# A minibinder for a methyltransferase DNA-binding domain

The site posed a mixed chemical problem: its arginines offered charged, flexible partners that are costly to bury, while nearby nonpolar side chains and glycine-containing loops called for a close fit. The target was a methylated-DNA-[protein]-cysteine S-methyltransferase DNA binding domain-containing protein, and the sequence used may represent one domain of it.

Target sequence: MSGTGDETSGEFPANPEDQEGPEGPGGAEGPELPEYAERVLAVAELIPAGRVMTYGDVAEWLEEGGPRQVGRVMALYGGAVPWWRVVRADGRLLPGSELRALAHYRDEGTPLRTAPHAADDHIPRLDMRRARWDGRPD

Starting 84-residue minibinder: SLNRVLIIMATFELVEREFPDKNLTEPYAQGNEDNELTLTYEDDDGNEIYVFIEFLNEEGTTAHVRVTDEDGTVLLETTIRLPQ

The two are predicted to dock like this:
């Protein structure tokens, strides 16, 4: 709970889900995904290359949850989807992943802002006006 | 993998336990390829805390976790190991 977080018995799942038994339903990723998580990941997979949605945009598309709930799903399950296409509203790239995300943006042609006085090692922001996807097929 | 999900959930609990006074929001996630994941938390004042998770084995049962503030100051560094 608050302040006591890492209880050894502590996860909501009743049994340790680290046993070897058959993977739960939900396909190749192992245990069954919650339905909400599946919906979030499905939206991420719809975003075209070169476009992005914010965490709030995904929540708005689903008409369920908010940016925090989307963020939790992306943390837990987002590694198998184009995670770099779900982004902050301010277009900043987060520490620890900037270079990986930037490589994807450059490969996909995702619009980036060029700061007029940036140092050579500057990590650009996304150009959200150009990059943000409105939900219509490109 | 199930193990990576369990490590990430254990990391959520670790942050809650170690930083109870910061009123941290749920994290954003960024970059989850190969063996690394970064989480970003915000407190009520908009200050950010970064959590860097590196999975140390292919089974996903052991991970190094480093927590920093916006300036890169290490606030916590530890290893999470799932029980057998």
């Amino acid at each position: 709970m608050s302040g006591t977080g890492d209880e050894t018995s502590g996860e909501f799942p009743a049994n340790p889900e680290d046993q070897e038994g058959p993977e739960g339903p939900g396909g190749a990723e192992g245990p069954e995904l919650p339905e909400y998580a599946e919906r979030v990941l499905a939206v991420a997979e719809l975003i075209p290359a070169g476009r992005v949605m914010t965490y709030g945009d995904v929540a708005e598309w689903l008409e369920e949850g908010g940016p925090r709930q989307v963020g939790r799903v992306m943390a837990l399950y987002g590694g198998a989807v184009p995670w770099w296409r779900v982004v902050r509203a301010d277009g900043r790239l987060l520490p620890g992943s900037e270079l990986r995300a930037l490589a994807h943006y450059r490969d996909e042609g995702t619009p980036l802002r060029t700061a007029p006085h940036a140092a050579d090692d500057h990590i650009p922001r996304l150009d959200m006006r150009r990059a943000r996807w409105d939900g219509r097929p490109d | 993998s199930l193990n990576r999900v369990l490590i990430i959930m254990a990391t959520f609990e670790l942050v809650e336990r170690e930083f109870p006074d910061k009123n941290l929001t749920e994290p954003y996630a960024q970059g989850n390829e190969d063996n690394e994941l970064t989480l970003t938390y915000e407190d009520d004042d908009g200050n950010e805390i970064y959590v860097f998770i590196e999975f140390l084995n292919e089974e996903g049962t052991t991970a190094h976790v480093r927590v920093t503030d916006e300036d890169g100051t290490v606030l916590l560094e530890t290893t999470i190991r799932l029980p057998q």

All structures and binding outcomes were computed, not measured.

In the starting model, the binder's first helix lay against target R72, A75, L76 and Y77. Its first strand ran past target Y55 and W83, while the next two met the target's L94–G96 loop and R88, R92 and R100. Each trial was compared with its parent, the best design up to that point.

## 1. V5I, E16W and T38V

Swapping in V5I, E16W and T38V reduced predicted binding. Binder I5 rested on target Y77 as valine had, and position 16 had no lasting contact in either form. Binder T38 had hydrogen-bonded to the backbone of target P95, whereas valine, lacking a hydroxyl, only grazed target P95 and S97. A poorer match to this loop may have contributed, but the swap was not tested alone.

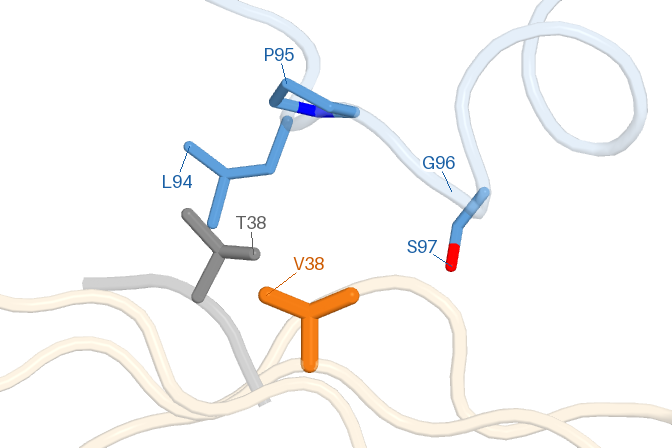
T38V beside target L94, P95, G96 and S97, with the old side chain gray, the new one orange and target residues blue. Dashes in these pictures mark polar contacts in a single prediction; the discussion ignores those that don't recur across predictions.

## 2. E13D and P20S

With E13D and P20S, predicted binding was essentially unchanged. Neither binder position engaged the target consistently before or after, which probably explains why a shorter acid and a more flexible loop residue mattered so little. The parent was kept.

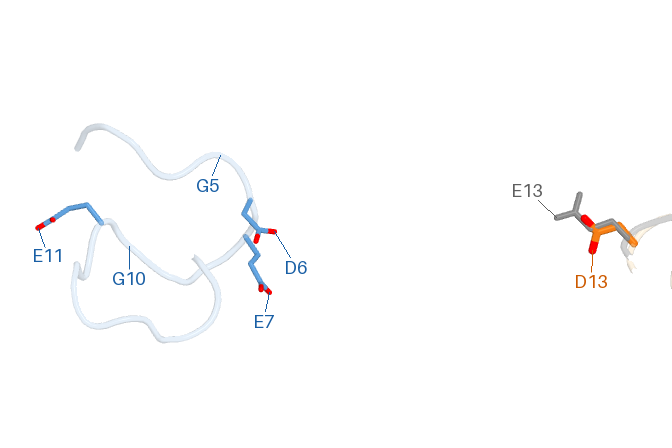
E13D with target G5, D6, E7, G10 and E11.

## 3. E16Y, E33H and T38R

The combination of E16Y, E33H and T38R gave much lower predicted affinity. The variant could not be placed reliably, so its contacts were unknown. In the parent, binder E33 hydrogen-bonded to target W83 and H104, T38 sat against the target backbone, and E16 had no regular partner. Losing the E33 carboxylate and bringing a long cation into an arginine-rich site were both plausible causes.

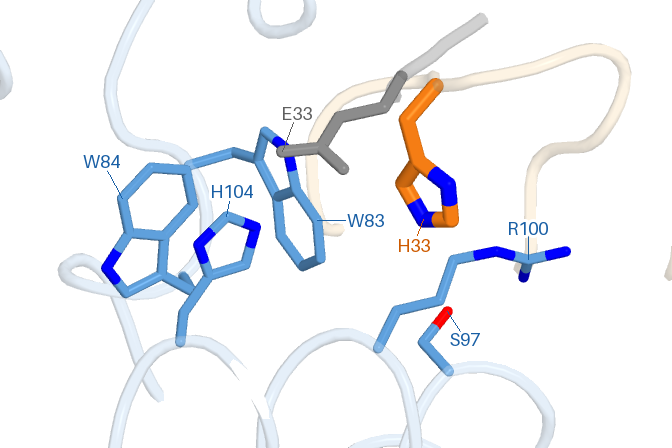
E33H with target W83, W84, S97, R100 and H104.

## 4. E26Q

E26Q alone was expected to make a weaker binder. Binder E26 had lain against target R68, but glutamine found no stable partner. The binder shifted, and its E33 lost the hydrogen bond to target W83. Removing the charge while keeping a long side chain may have loosened the loop's placement beside the arginine.

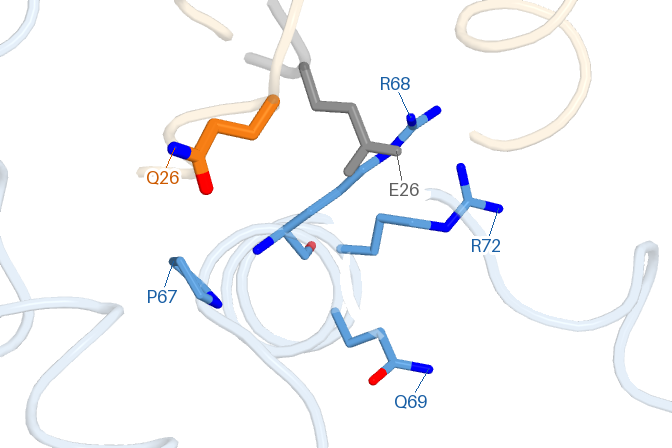
E26Q with target P67, R68, Q69 and R72.

## 5. N32Y

N32Y left predicted affinity about the same. Binder N32 had only brushed target A75, G79 and W83. Tyrosine packed against these and target G78, and hydrogen-bonded to the backbone of target A75 and L76. However, binder E33 lost its bond to target W83, possibly offsetting the gains. The swap was not carried forward.

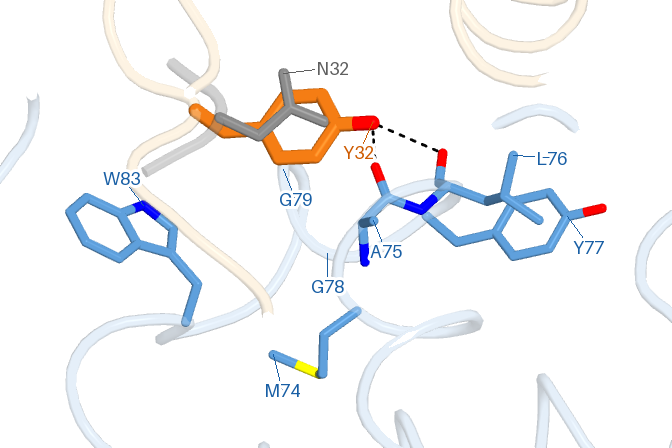
N32Y with target M74 through G79 and W83.

## 6. T25V

Predicted binding was reduced by T25V. Binder T25 had leaned on target R68, while valine, in a shifted pose, made only glancing contact with target Y55 and R88. Binder L24 and P27 gained packing on target R72 and G71, respectively, without making up the difference. Since valine is close to threonine in size, the loss suggested that polarity was useful here.

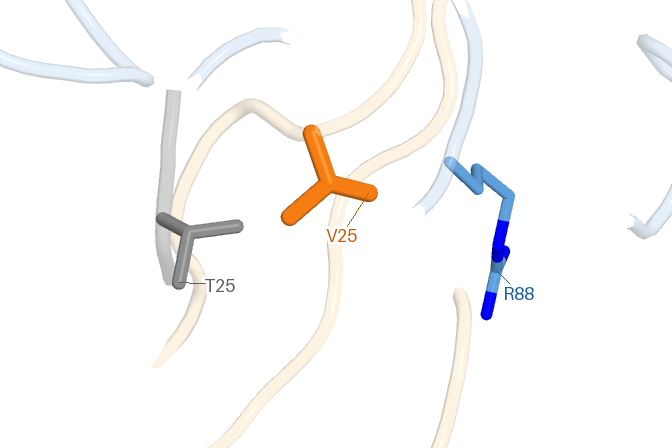
T25V with target R88, the old binder superimposed on the new pose.

## 7. E36M

The E36M swap lowered predicted affinity. Binder E36 had formed a salt bridge with target R100, and methionine made no persistent contact in its place. The binder moved, bringing its P27 onto target G71 and breaking the bond from its E33 to target W83. The likely cost was leaving the arginine without a polar partner.

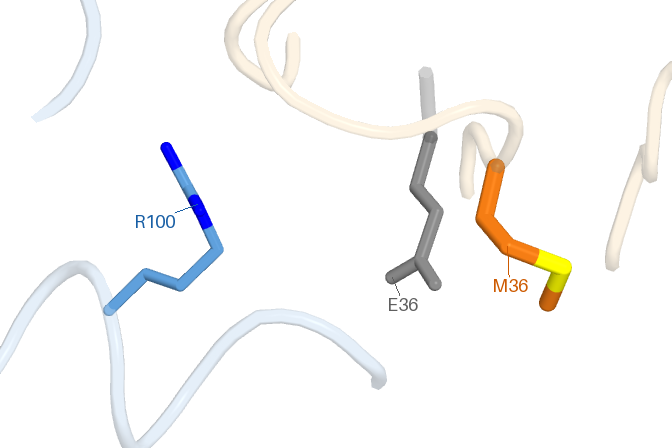
E36M with target R100.

## 8. E36Q

With E36Q, predicted binding was roughly unchanged. The pose shifted again, but the binder's new amide replaced the salt bridge with a hydrogen bond to target R100. Taken with the methionine result, this suggested that position 36 needed hydrogen-bonding ability more than a full charge. The parent kept its glutamate.

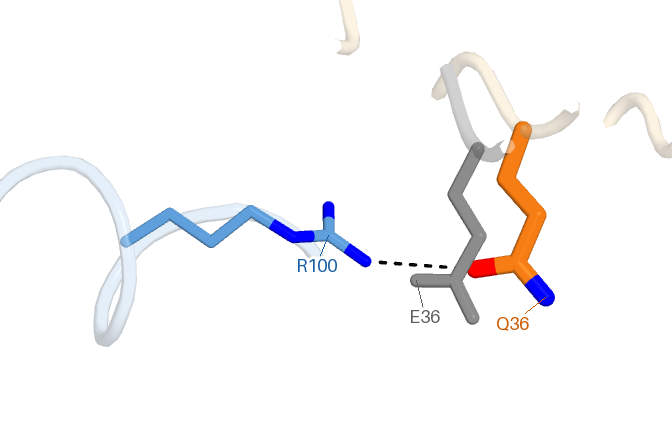
E36Q with target R100.

## 9. F12K, P27Y and T38F

Together, F12K, P27Y and T38F greatly reduced predicted binding. No dependable bound arrangement emerged. In the parent, binder F12 covered target R72, A75 and L76, P27 skimmed target R68, G71 and R72, and T38 bonded to target P95. Lysine could have introduced repulsion, and either new ring could have crowded the interface, but these effects could not be separated.

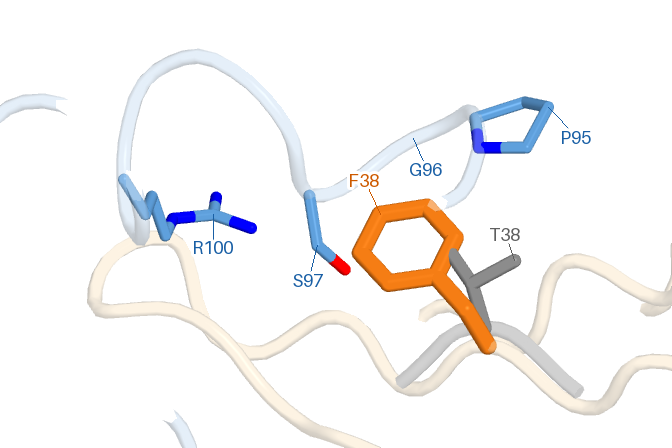
T38F with target P95, G96, S97 and R100, the variant superimposed on the parent's pose.

## 10. Y50M and L82Q

The variant carrying Y50M and L82Q was expected to be a weaker binder. Binder M50 still touched target P95, as tyrosine had, and position 82 had no steady partner either way. The contacts did not explain the loss, although an aromatic face often suits a proline ring better than a flexible chain does.

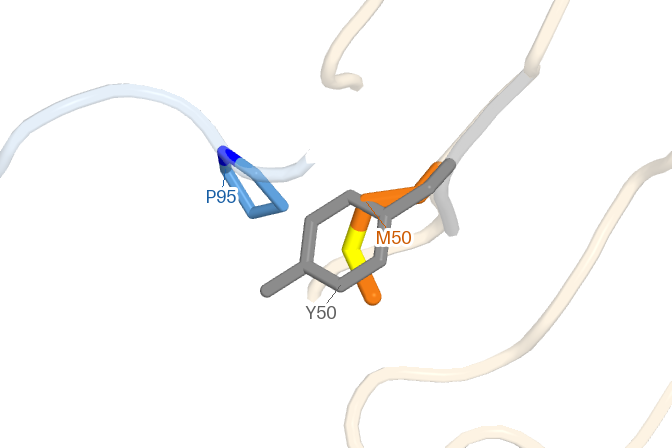
Y50M with target P95.

## 11. T40A

T40A greatly improved predicted binding. Both threonine and alanine at binder position 40 packed against target L94, so no new partner accounted for the gain. One interpretation is that trimming a branched, partly polar side chain let the sheet settle more comfortably against the leucine. This variant became the parent.

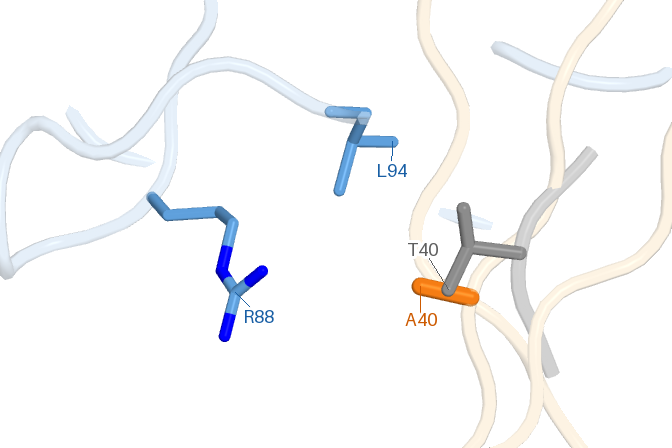
T40A with target R88 and L94.

## 12. F12R

Predicted affinity was much lower with F12R. The binder's phenyl ring had lain across target R72, A75 and L76, whereas arginine put a positive charge close to target R72. Binder V5 also lost its packing on target Y77, and binder I8 on target A75. Repulsion and the loss of a nonpolar surface probably unseated the helix, which would also fit the lysine variant in trial 9.

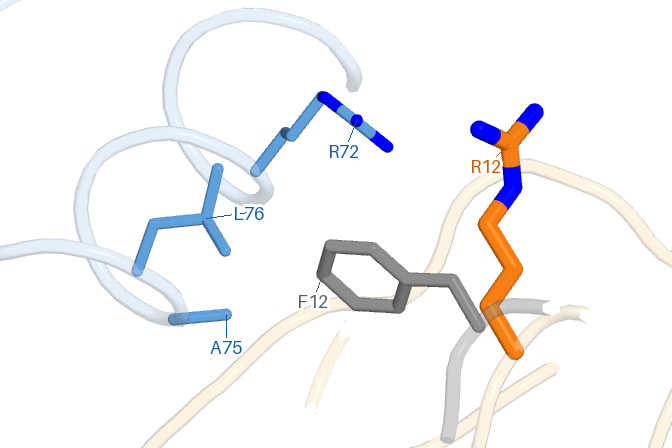
F12R with target R72, A75 and L76.

## 13. E26G and Y28I

Pairing E26G with Y28I improved predicted binding. Where binder E26 had packed against target R68, glycine hydrogen-bonded to it through the backbone. Binder I28 kept the tyrosine's contacts with target Y55 and R88 and added L94. Elsewhere, binder P27 reached target R72, and binder Q30 bonded to the backbone of target V86.

Glycine's flexibility may have allowed a fit that glutamine could not reach in trial 4, though isoleucine could equally have supplied the gain. Both swaps joined T40A in the parent.

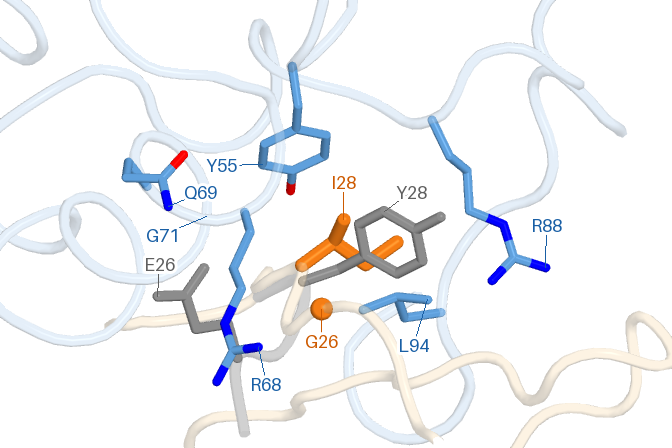
Y28I and E26G with target Y55, R68, Q69, G71, R88 and L94.

## 14. N32D

N32D resulted in lower predicted affinity. In this parent, binder N32 hydrogen-bonded to the backbone of target M74 and A75 and lay against target G78 and G79. Aspartate retained only the G79 contact. Backbone carbonyls need a hydrogen-bond donor, which asparagine and the previously tolerated tyrosine can supply and a carboxylate cannot, a likely reason for the difference.

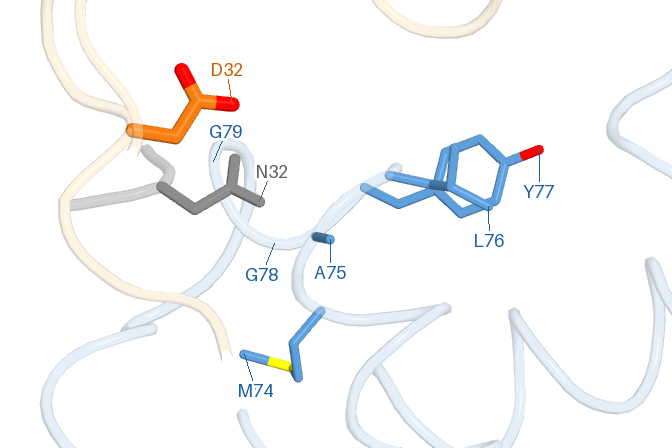
N32D with target M74 through G79.

## 15. T25D, D34G and T38S

The design with T25D, D34G and T38S was expected to be a stronger binder. Binder T25 no longer had a regular contact in this parent, but aspartate lay against target R68 and hydrogen-bonded to target Q69, plausibly suiting that basic, polar patch. Binder position 34 had no lasting contact before or after. Binder S38 kept the packing on target L94 and added G96 but lost the bond to P95, so that bond was apparently dispensable.

Nearby, binder I28 left target Y55, R88 and L94 for R68, while binder P27 gained target G71 and binder A29 gained target R88. No single swap could be credited, and all three were carried forward.

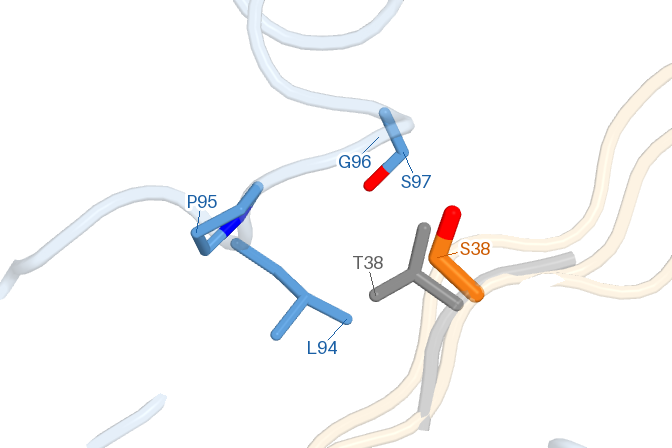
T38S with target L94, P95, G96 and S97.

## 16. D25P, G26E and I28Y

Combining D25P with the reversions G26E and I28Y reduced predicted binding. Binder P25 stayed against target R68 but lacked the hydrogen bond to Q69. Binder E26 packed against target R68, which glycine had by now only grazed, and formed a salt bridge with R72. Binder position 28 moved from target R68 to Y55.

Binder Q30 gained packing on target W83, but binder P27 lost target G71 and R72, and binder A29 lost target R88. The new salt bridge apparently did not compensate for the disturbed loop.

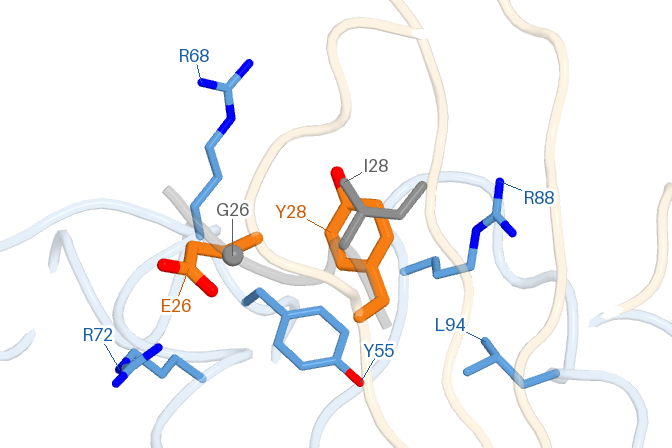
I28Y and G26E with target Y55, R68, R72, R88 and L94.

## 17. Q30H, A40L and E48I

Predicted affinity was lower after Q30H, A40L and E48I. Binder H30 preserved the hydrogen bonds to target Y55 but not glutamine's bond to the target W83 backbone. Binder L40 pressed against target R88 and L94, where alanine had only light contact with L94. Binder I48 gave up the salt bridges to target R88 and R92.

Binder N32 also lost contact with target M74 and G78, binder E42 traded its salt bridge to target R68 for a backbone hydrogen bond, and binder L39 gained target A75. Lost charge pairing and renewed bulk at position 40 were both reasonable suspects. The parent was retained.

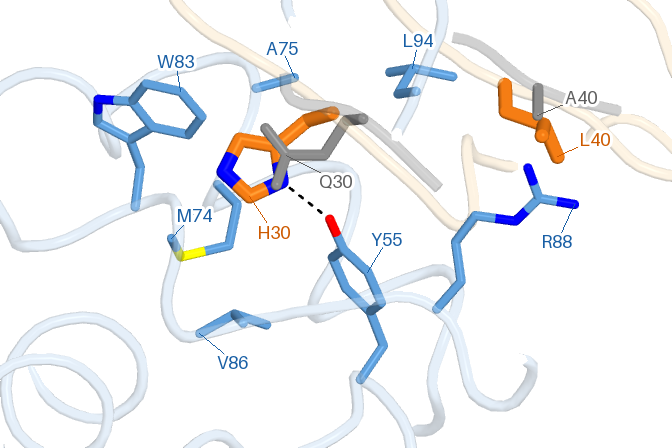
Q30H and A40L with target Y55, M74, A75, W83, V86, R88 and L94.

## The resulting design and the site's preferences

The best design came from trial 15 and carried T25D, E26G, Y28I, D34G, T38S and T40A. Its predicted binding was greatly improved over the start, and its interface was modelled with confidence.

Final sequence: SLNRVLIIMATFELVEREFPDKNLDGPIAQGNEGNELSLAYEDDDGNEIYVFIEFLNEEGTTAHVRVTDEDGTVLLETTIRLPQ

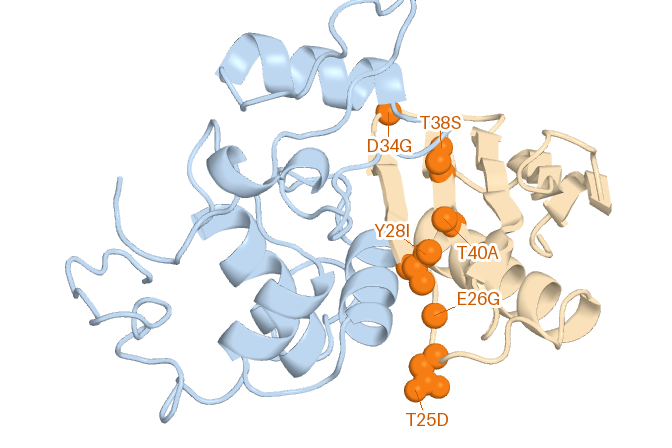
The final complex, with the target pale blue, the binder pale orange and side chains that differ from the start as orange spheres.

The predictions favored a nonpolar helix face, with binder V5, I8 and especially F12 covering target A75, L76, Y77 and R72. Against the target's L94–G96 loop, they favored small side chains at binder positions 38 and 40, alongside the aromatic Y50 and F52. Alanine at 40 was the only gain isolated by a single swap. Serine at 38 and the binder's D25–G26–P27–I28 segment, beside target R68 through R72, were supported mainly as parts of combinations.

Polar side chains carried much of the remaining modelled interface. Binder Q30 bonded to target Y55 and W83, N32 to the target backbone, and E33 to target W83 and H104. Binder E36 paired with target R100, E42 with target R68, and E48 with target R88 and R92, although a neutral amide served about as well at 36.

The predictions argued against a positive charge at binder position 12, an acid at 32, and nonpolar replacements at 25 or 36. Less certainly, because other swaps came with them, they also disfavored bulk at 38 or 40 and removal of the acids at 33 or 48.